# Mutating a minibinder against a DUF669 domain-containing protein

The target was a DUF669 domain-containing protein, possibly a single domain of it, and the binder was a 65-residue, three-helix minibinder.

Target sequence: MAVDFSAFDKKVDLDALQEEVKNADLSSFEDVPDGTYIVGFDKMEIKPTKAKDKLMFAVQCKIKEGPHKGRLLFFNRVISGNKTSEKWNDGKAIKSVCTWLDKLETETVPEFYNYSDFADCVLDIFQEVQGKVEAEVDWAAKDFNPITINEVFDC

Starting binder: SSGGFVTPEEVAEKLRAVAARLREQLDDDIAADIVRRLFNIYYKGGASPQELDKILDQVEENLLN

The two are predicted to dock like this:
């Protein structure tokens, strides 16, 4: 019994499917090995978690050169809603984000006054770096802070 | 935190439980990244069971509570 492939073609938006095939990236299944990379900054923001009970600092970097070019690296930190302990709390989380952001050497200085102001501050820093700054970073997938900024460059 | 020796089977069960909580509580792309990294540590031998147990404790405390 022969398969009528034309019936499948008539039931699909071929332009949209062709775009999906063209844009498919199977390299995302392979891990990015630990190491040093040149990255750009695709996303940087303060946003609520999916459960909406916490606020998170979220960064998405993209590798700009080498055999892993185009791969994404993520750094995420809860900055509101942490359980307070002897070793960790929201203040320490916020401080760690500010320390990380300082390494970008932006005109906007990362400082926390309140969450509304900090969200605006992070957006200002993002606008200074998106498409304008690349960074040499160390990636260590098993670390809680997996992205260490070594050096920044204008691009 | 472990008070004693952690077996590979015990840490695997904990990893699966932590992964489920990450998928429930965090945005899909963020959870997928963290879960993939944790599973790769487990399957590709990037850490001892004791080291992975400590990593999972940090994930719970700092991302999930």
């Amino acid at each position: 019994m022969a398969v009528d492939f034309s019936a499948f073609d008539k039931k699909v938006d071929l332009d949209a499917l062709q775009e999906e095939v063209k844009n498919a990236d199977l390299s995302s299944f392979e891990d990015v090995p630990d190491g040093t990379y040149i990255v750009g900054f695709d996303k940087m923001e303060i946003k609520p978690t999916k459960a909406k009970d916490k606020l998170m600092f979220a960064v998405q970097c993209k590798i700009k050169e080498g055999p892993h070019k185009g791969r994404l690296l993520f750094f995420n930190r809860v900055i509101s809603g942490n359980k307070t302990s002897e070793k960790w709390n929201d203040g320490k989380a916020i401080k760690s984000v500010c320390t990380w952001l300082d390494k970008l050497e932006t005109e906007t200085v990362p400082e926390f006054y309140n969450y509304s102001d900090f969200a605006d501050c992070v957006l200002d820093i993002f606008q200074e770096v998106q498409g304008k700054v690349e960074a040499e970073v160390d990636w260590a997938a098993k670390d809680f802070n997996p992205i260490t900024i070594n050096e920044v460059f204008d691009c | 935190s472990s008070g004693g020796f952690v077996t590979p089977e015990e840490v695997a069960e904990k990893l699966r439980a932590v992964a489920a909580r990450l998928r429930e509580q965090l945005d899909d792309d963020i959870a997928a990244d963290i879960v993939r990294r944790l599973f790769n540590i487990y399957y590709k031998g990037g850490a001892s069971p004791q080291e992975l147990d400590k990593i999972l404790d940090q994930v719970e405390e700092n991302l999930l509570n």

The site combined strands and loops, with charged target residues (D31, K47, K50) alongside nonpolar and aromatic ones (M56, F74, W88, W139, F144). All structures and outcomes here are model predictions, and none has been checked by experiment. Each variant was built on and compared with the reference, the best design up to that point. Mutated positions always belong to the binder.

## L26→K, D27→R, D28→T and D33→E

Around the start of helix 2, L26 lay against target T49 and M56, D27 and D28 formed salt bridges with target K47 and K50, and D33 touched target F74. The variant ranked far lower and could not be placed reliably. Removing two acids and adding two bases beside target lysines probably caused repulsion.

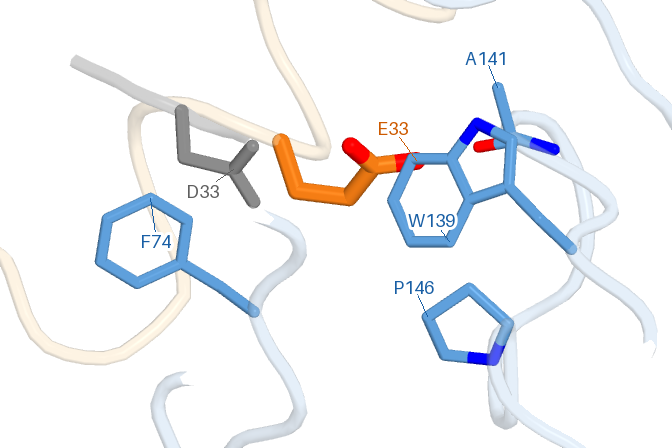
D33→E overlaid on the reference pose near target F74 and W139, with the old side chain gray, the new one orange and target residues blue. Here and below, any dashes link polar atoms that lie close in one sampled model; the discussion ignores those that don't recur across predictions.

## I41→Y and E51→D

I41, in helix 2, rested against target K142, which E51 in helix 3 only grazed. This variant was a poorer predicted binder. Y41 kept the K142 contact and D51 made no persistent one, differences too small to explain the decline.

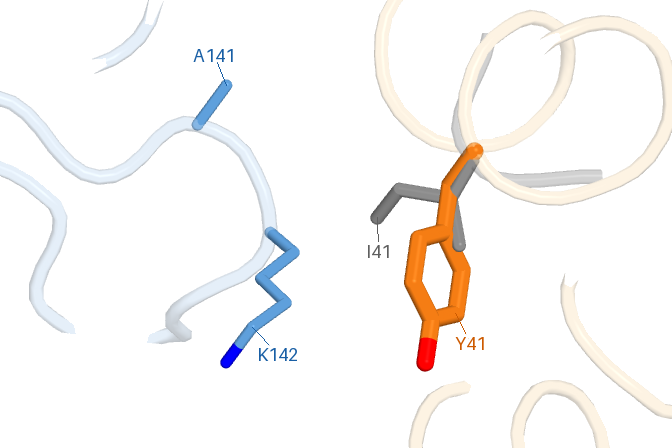
I41→Y beside target A141 and K142.

## Q58→D and N62→Y

In helix 3, Q58 brushed target F144, while N62 touched target W88 and F144 and hydrogen-bonded to W88. The variant was predicted to bind more tightly and became the reference. Y62 lay against both aromatic residues, and D58 and binder E61 formed salt bridges with target K87, although binder R37 lost its contacts with target D143 and P146. The larger ring, the charge pairing or both may have helped.

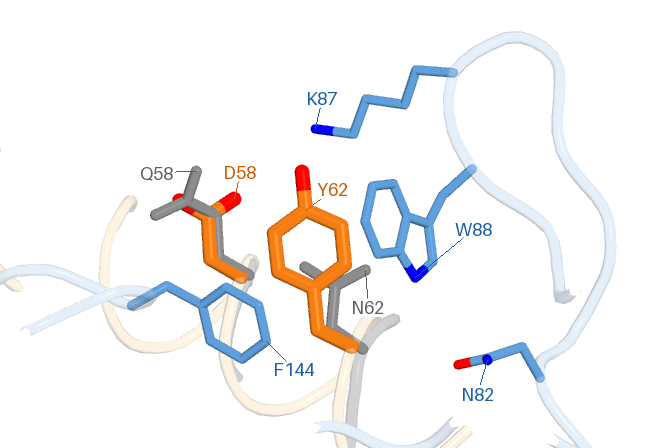
N62→Y and Q58→D with target K87, W88 and F144.

## D27→Y and E61→W

Loop residue D27 paired with target K47 and bonded to the K50 backbone, while E61 in helix 3 engaged target S85, K87 and W88. The result was a far poorer predicted binder with no dependable placement. Both mutations traded a salt bridge for a bulky ring, so lost charge or crowding could have been responsible.

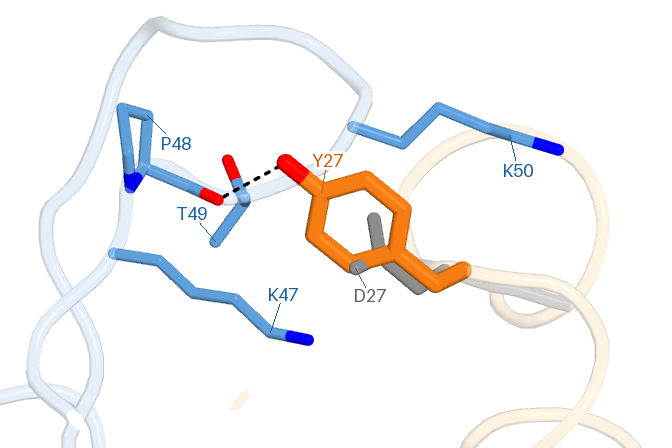
D27→Y near target K47, T49 and K50.

## R37→W and Y62→M

R37, in helix 2, lay along target W139 and A141 and hydrogen-bonded to the A141 backbone; Y62 contacted target W88 and F144. The variant ranked far lower, and its position was uncertain. Tryptophan probably could not reproduce arginine's flexible reach, and methionine lacked a ring to offer the aromatic pair.

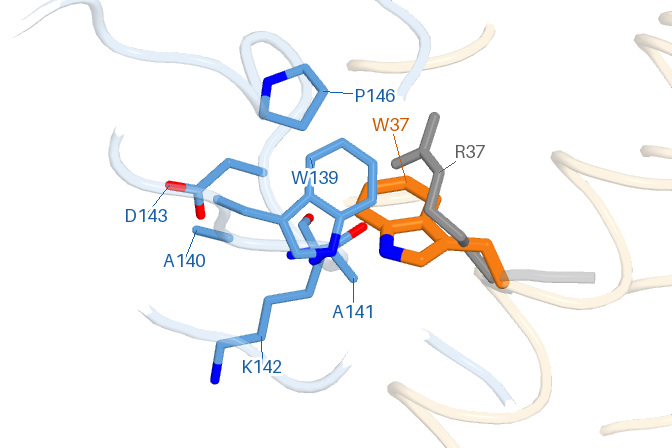
R37→W overlaid on the reference pose near target W139, A141 and D143.

## D33→L and I41→Q

These helix 2 residues touched target F74 and K142, respectively. Predicted binding was much weaker, and no trustworthy complex emerged. Leucine might have seemed suited to a phenylalanine neighbor, but any benefit was not apparent alongside the more polar Q41.

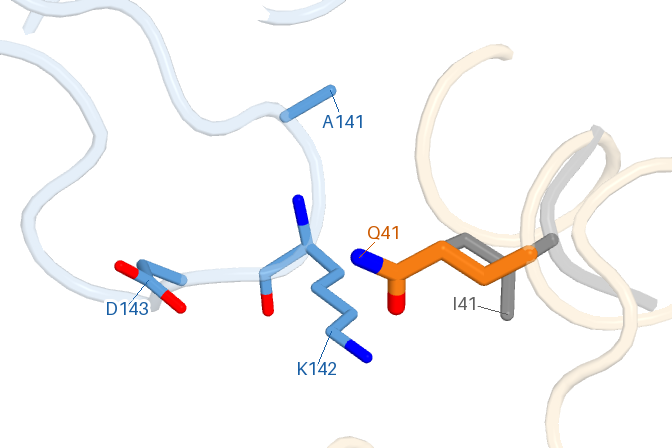
I41→Q overlaid on the reference pose near target A141, K142 and D143.

## I30→V and L63→T

I30, in helix 2, sat against target M56 and N76, and L63, in helix 3, against target F144. The variant ranked far lower. V30 touched target F74 instead, and T63 only skimmed target V78. Other contacts rearranged, bringing binder R36 near the like-charged target R71. The smaller side chains probably failed to hold the helices in place.

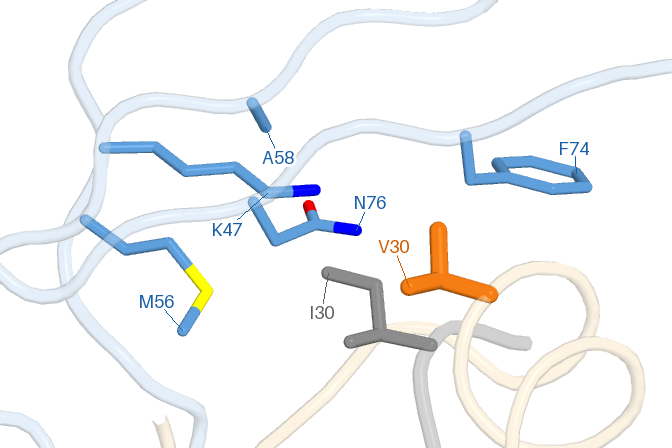
I30→V with target M56, F74 and N76.

## R23→A, Q25→L, R37→Y and D58→Y

At the end of helix 1, R23 and Q25 made backbone hydrogen bonds with target K50 and, for Q25, A51. R37 contacted target W139 and A141, and D58 paired with target K87. This was a much poorer predicted binder, without a credible pose. Losing R37 was a plausible cause, though four simultaneous mutations left that open.

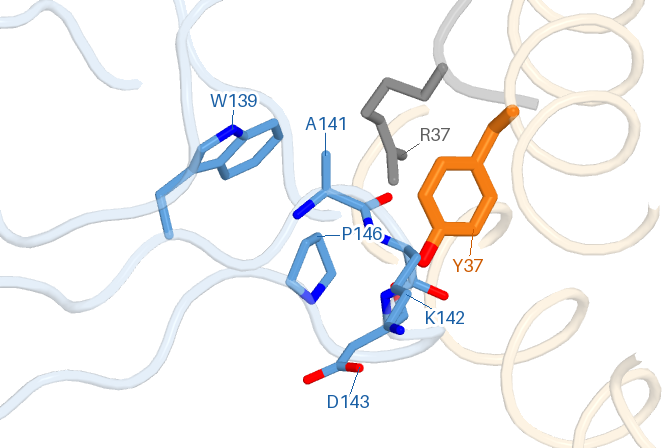
R37→Y overlaid on the reference pose near target W139, A141 and P146.

## E24→Q and D58→N

E24, in helix 1, lightly touched target K50, and D58 formed a salt bridge with target K87. The variant was predicted to bind far more weakly, and its placement was unresolved. Neutralizing two acids near lysines may have reduced attraction, but such sparse contacts did not fully explain the drop.

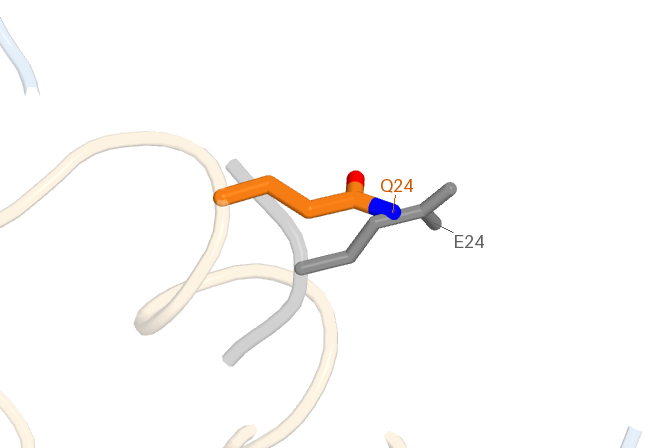
E24→Q, with no target residue close enough to be drawn.

## T7→S, I34→A, V59→A and E61→A

T7 near the N terminus, I34 in helix 2 and V59 in helix 3 had no persistent target contacts, whereas E61 engaged target S85, K87 and W88. The variant ranked higher, and all four mutations were carried forward.

S7 stayed off the interface, A34 grazed target F144 and A59 settled against it. A61 touched target W88 and made a backbone hydrogen bond with target R77. Binder D29 gained a salt bridge with target K43, and binder R37 regained its bond to the target D143 backbone. Both salt bridges to target K87 disappeared, so they were dispensable in this setting. Smaller side chains may have let the helices sit closer.

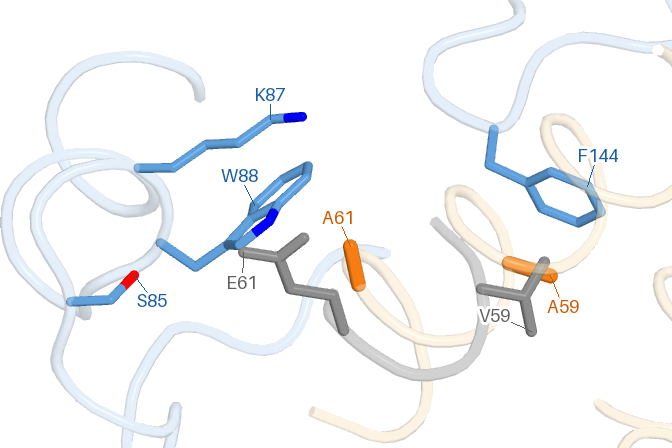
E61→A and V59→A with target K87, W88 and F144.

## D27→E, R36→E, I41→L and D58→H

D27 paired with target K47 and R36, in helix 2, with target D31. I41 touched target K142, and D58 now only brushed target F144. The variant ranked far lower and lacked a reliable pose. Placing an acid opposite D31 was the most obvious liability, though it was not tested alone.

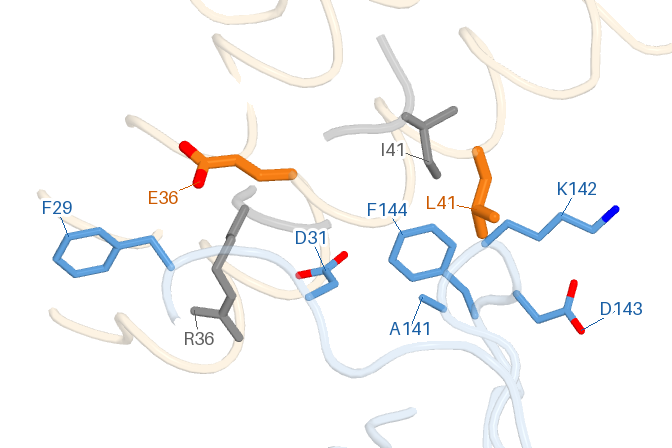
R36→E and I41→L overlaid on the reference pose near target D31 and K142.

## F39→E and N65→A

F39, in helix 2, had no lasting target contact, and the C-terminal N65 made a backbone hydrogen bond with target K83. The variant was a better predicted binder and became the reference. A65 nestled against target K54, V78 and N82, and binder R37 recovered its contact with target P146. E39 remained off the interface. A snugger terminus was a likely reason, although the added negative charge could also have contributed.

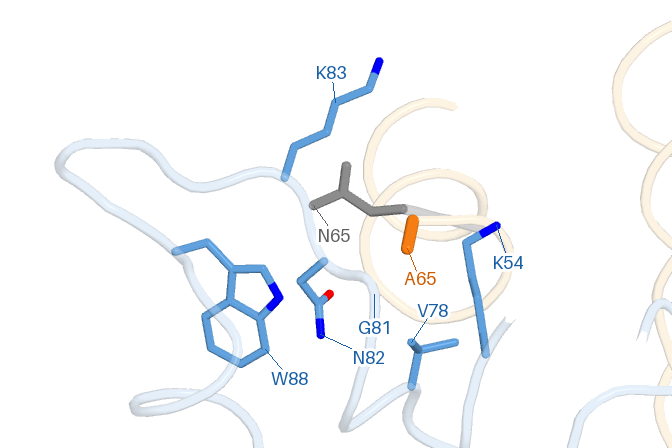
N65→A with target K54, V78, N82 and K83.

## E24→K, I41→Y, A61→I and L64→Y

I41 rested on target K142. The others made only glancing contacts: E24 with target K50, A61 with target N82 and W88, and L64 with target K54 and V78. Predicted binding was far weaker, with no well-defined complex. The new lysine may have repelled K50, and the larger residues may have crowded the interface.

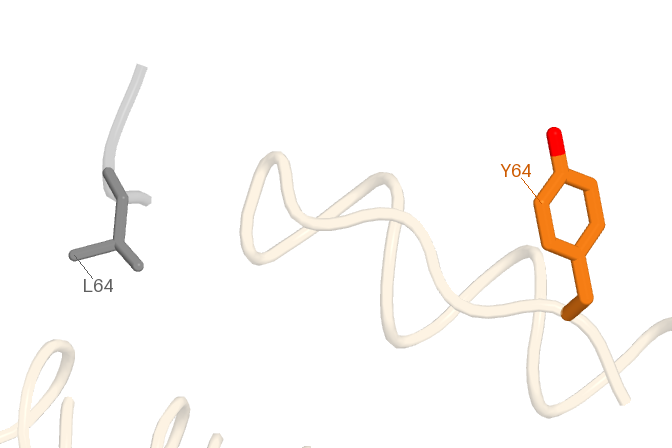
L64→Y overlaid on the reference pose, with no target residue close enough to be drawn.

## R37→Q and L63→I

R37 lay against target W139, A141 and P146 and bonded to the A141 and D143 backbones; L63 contacted target N76 and F144. The variant ranked much lower and could not be positioned with confidence. Glutamine probably lacked the reach for those bonds, and isoleucine's branching may have disturbed the end of helix 3.

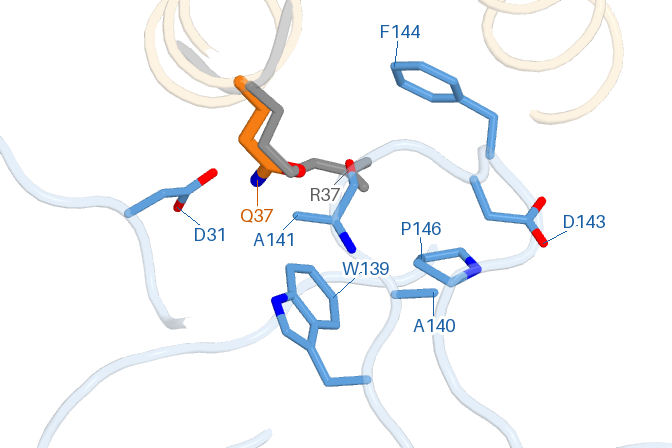
R37→Q overlaid on the reference pose near target W139, A141, D143 and P146.

## L26→Q and D33→K

L26 covered target T49 and M56 and made a backbone hydrogen bond with K50, while D33 touched target F74. The variant was a far poorer predicted binder of uncertain placement. Glutamine likely suited M56 less well than leucine, and the charge reversal may have been unfavorable at this lysine-rich site.

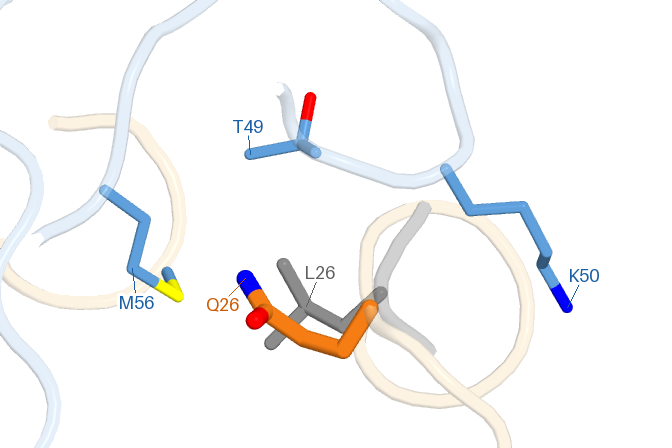
L26→Q overlaid on the reference pose near target T49, K50 and M56.

## N40→F and A65→V

N40, in helix 2, grazed target F29 and D31, and A65 fitted against target K54, V78 and N82. The variant ranked far lower, with no convincing pose. Phenylalanine may have been a poor neighbor for D31, or valine too bulky for the terminal niche.

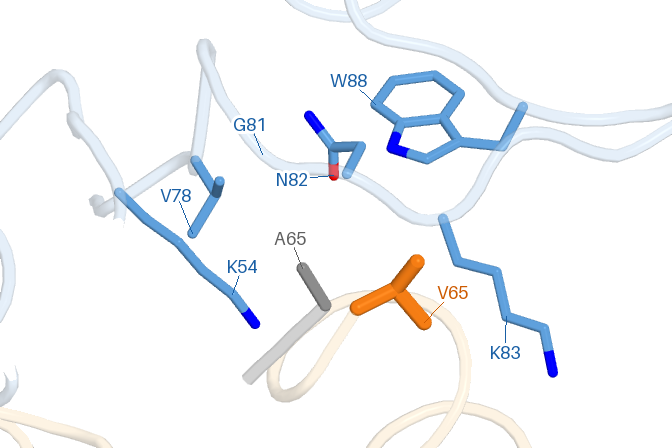
A65→V with target K54, V78 and N82.

## What the target favors in a binder

The best design carried T7→S, I34→A, F39→E, Q58→D, V59→A, E61→A, N62→Y and N65→A. It ranked far higher than the starting binder, and its interface was predicted with confidence.

Final binder: SSGGFVSPEEVAEKLRAVAARLREQLDDDIAADAVRRLENIYYKGGASPQELDKILDDAEAYLLA

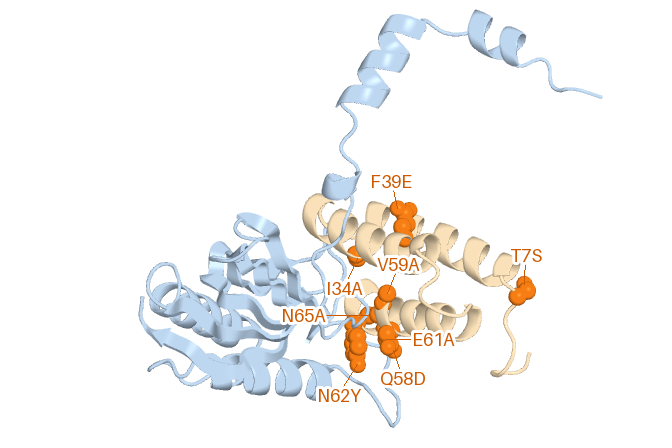
The final complex, with the target pale blue, the binder pale orange and the mutated side chains as orange spheres.

Because every variant combined mutations, preferences at single positions remain inferences. The predictions favored acids at binder positions 27, 28 and 29, facing target K47, K50 and K43, next to backbone bonds from binder R23, Q25 and L26 to target K50. Aliphatic L26 and I30 covered target M56. In helix 2, they favored R36 opposite target D31, R37 reaching the target backbone at A141 and D143, and retention of D33 and I41 against target F74 and K142.

In helix 3, they favored an aromatic residue at 62 against target W88 and F144, and leucine at 63 against target N76 and F144. Alanines at 34, 59, 61 and 65 appeared to allow a close fit. They argued against removing acids or adding bases near target K47 and K50, replacing R37, shrinking I30 and L63, and adding bulk at 61, 64 or 65.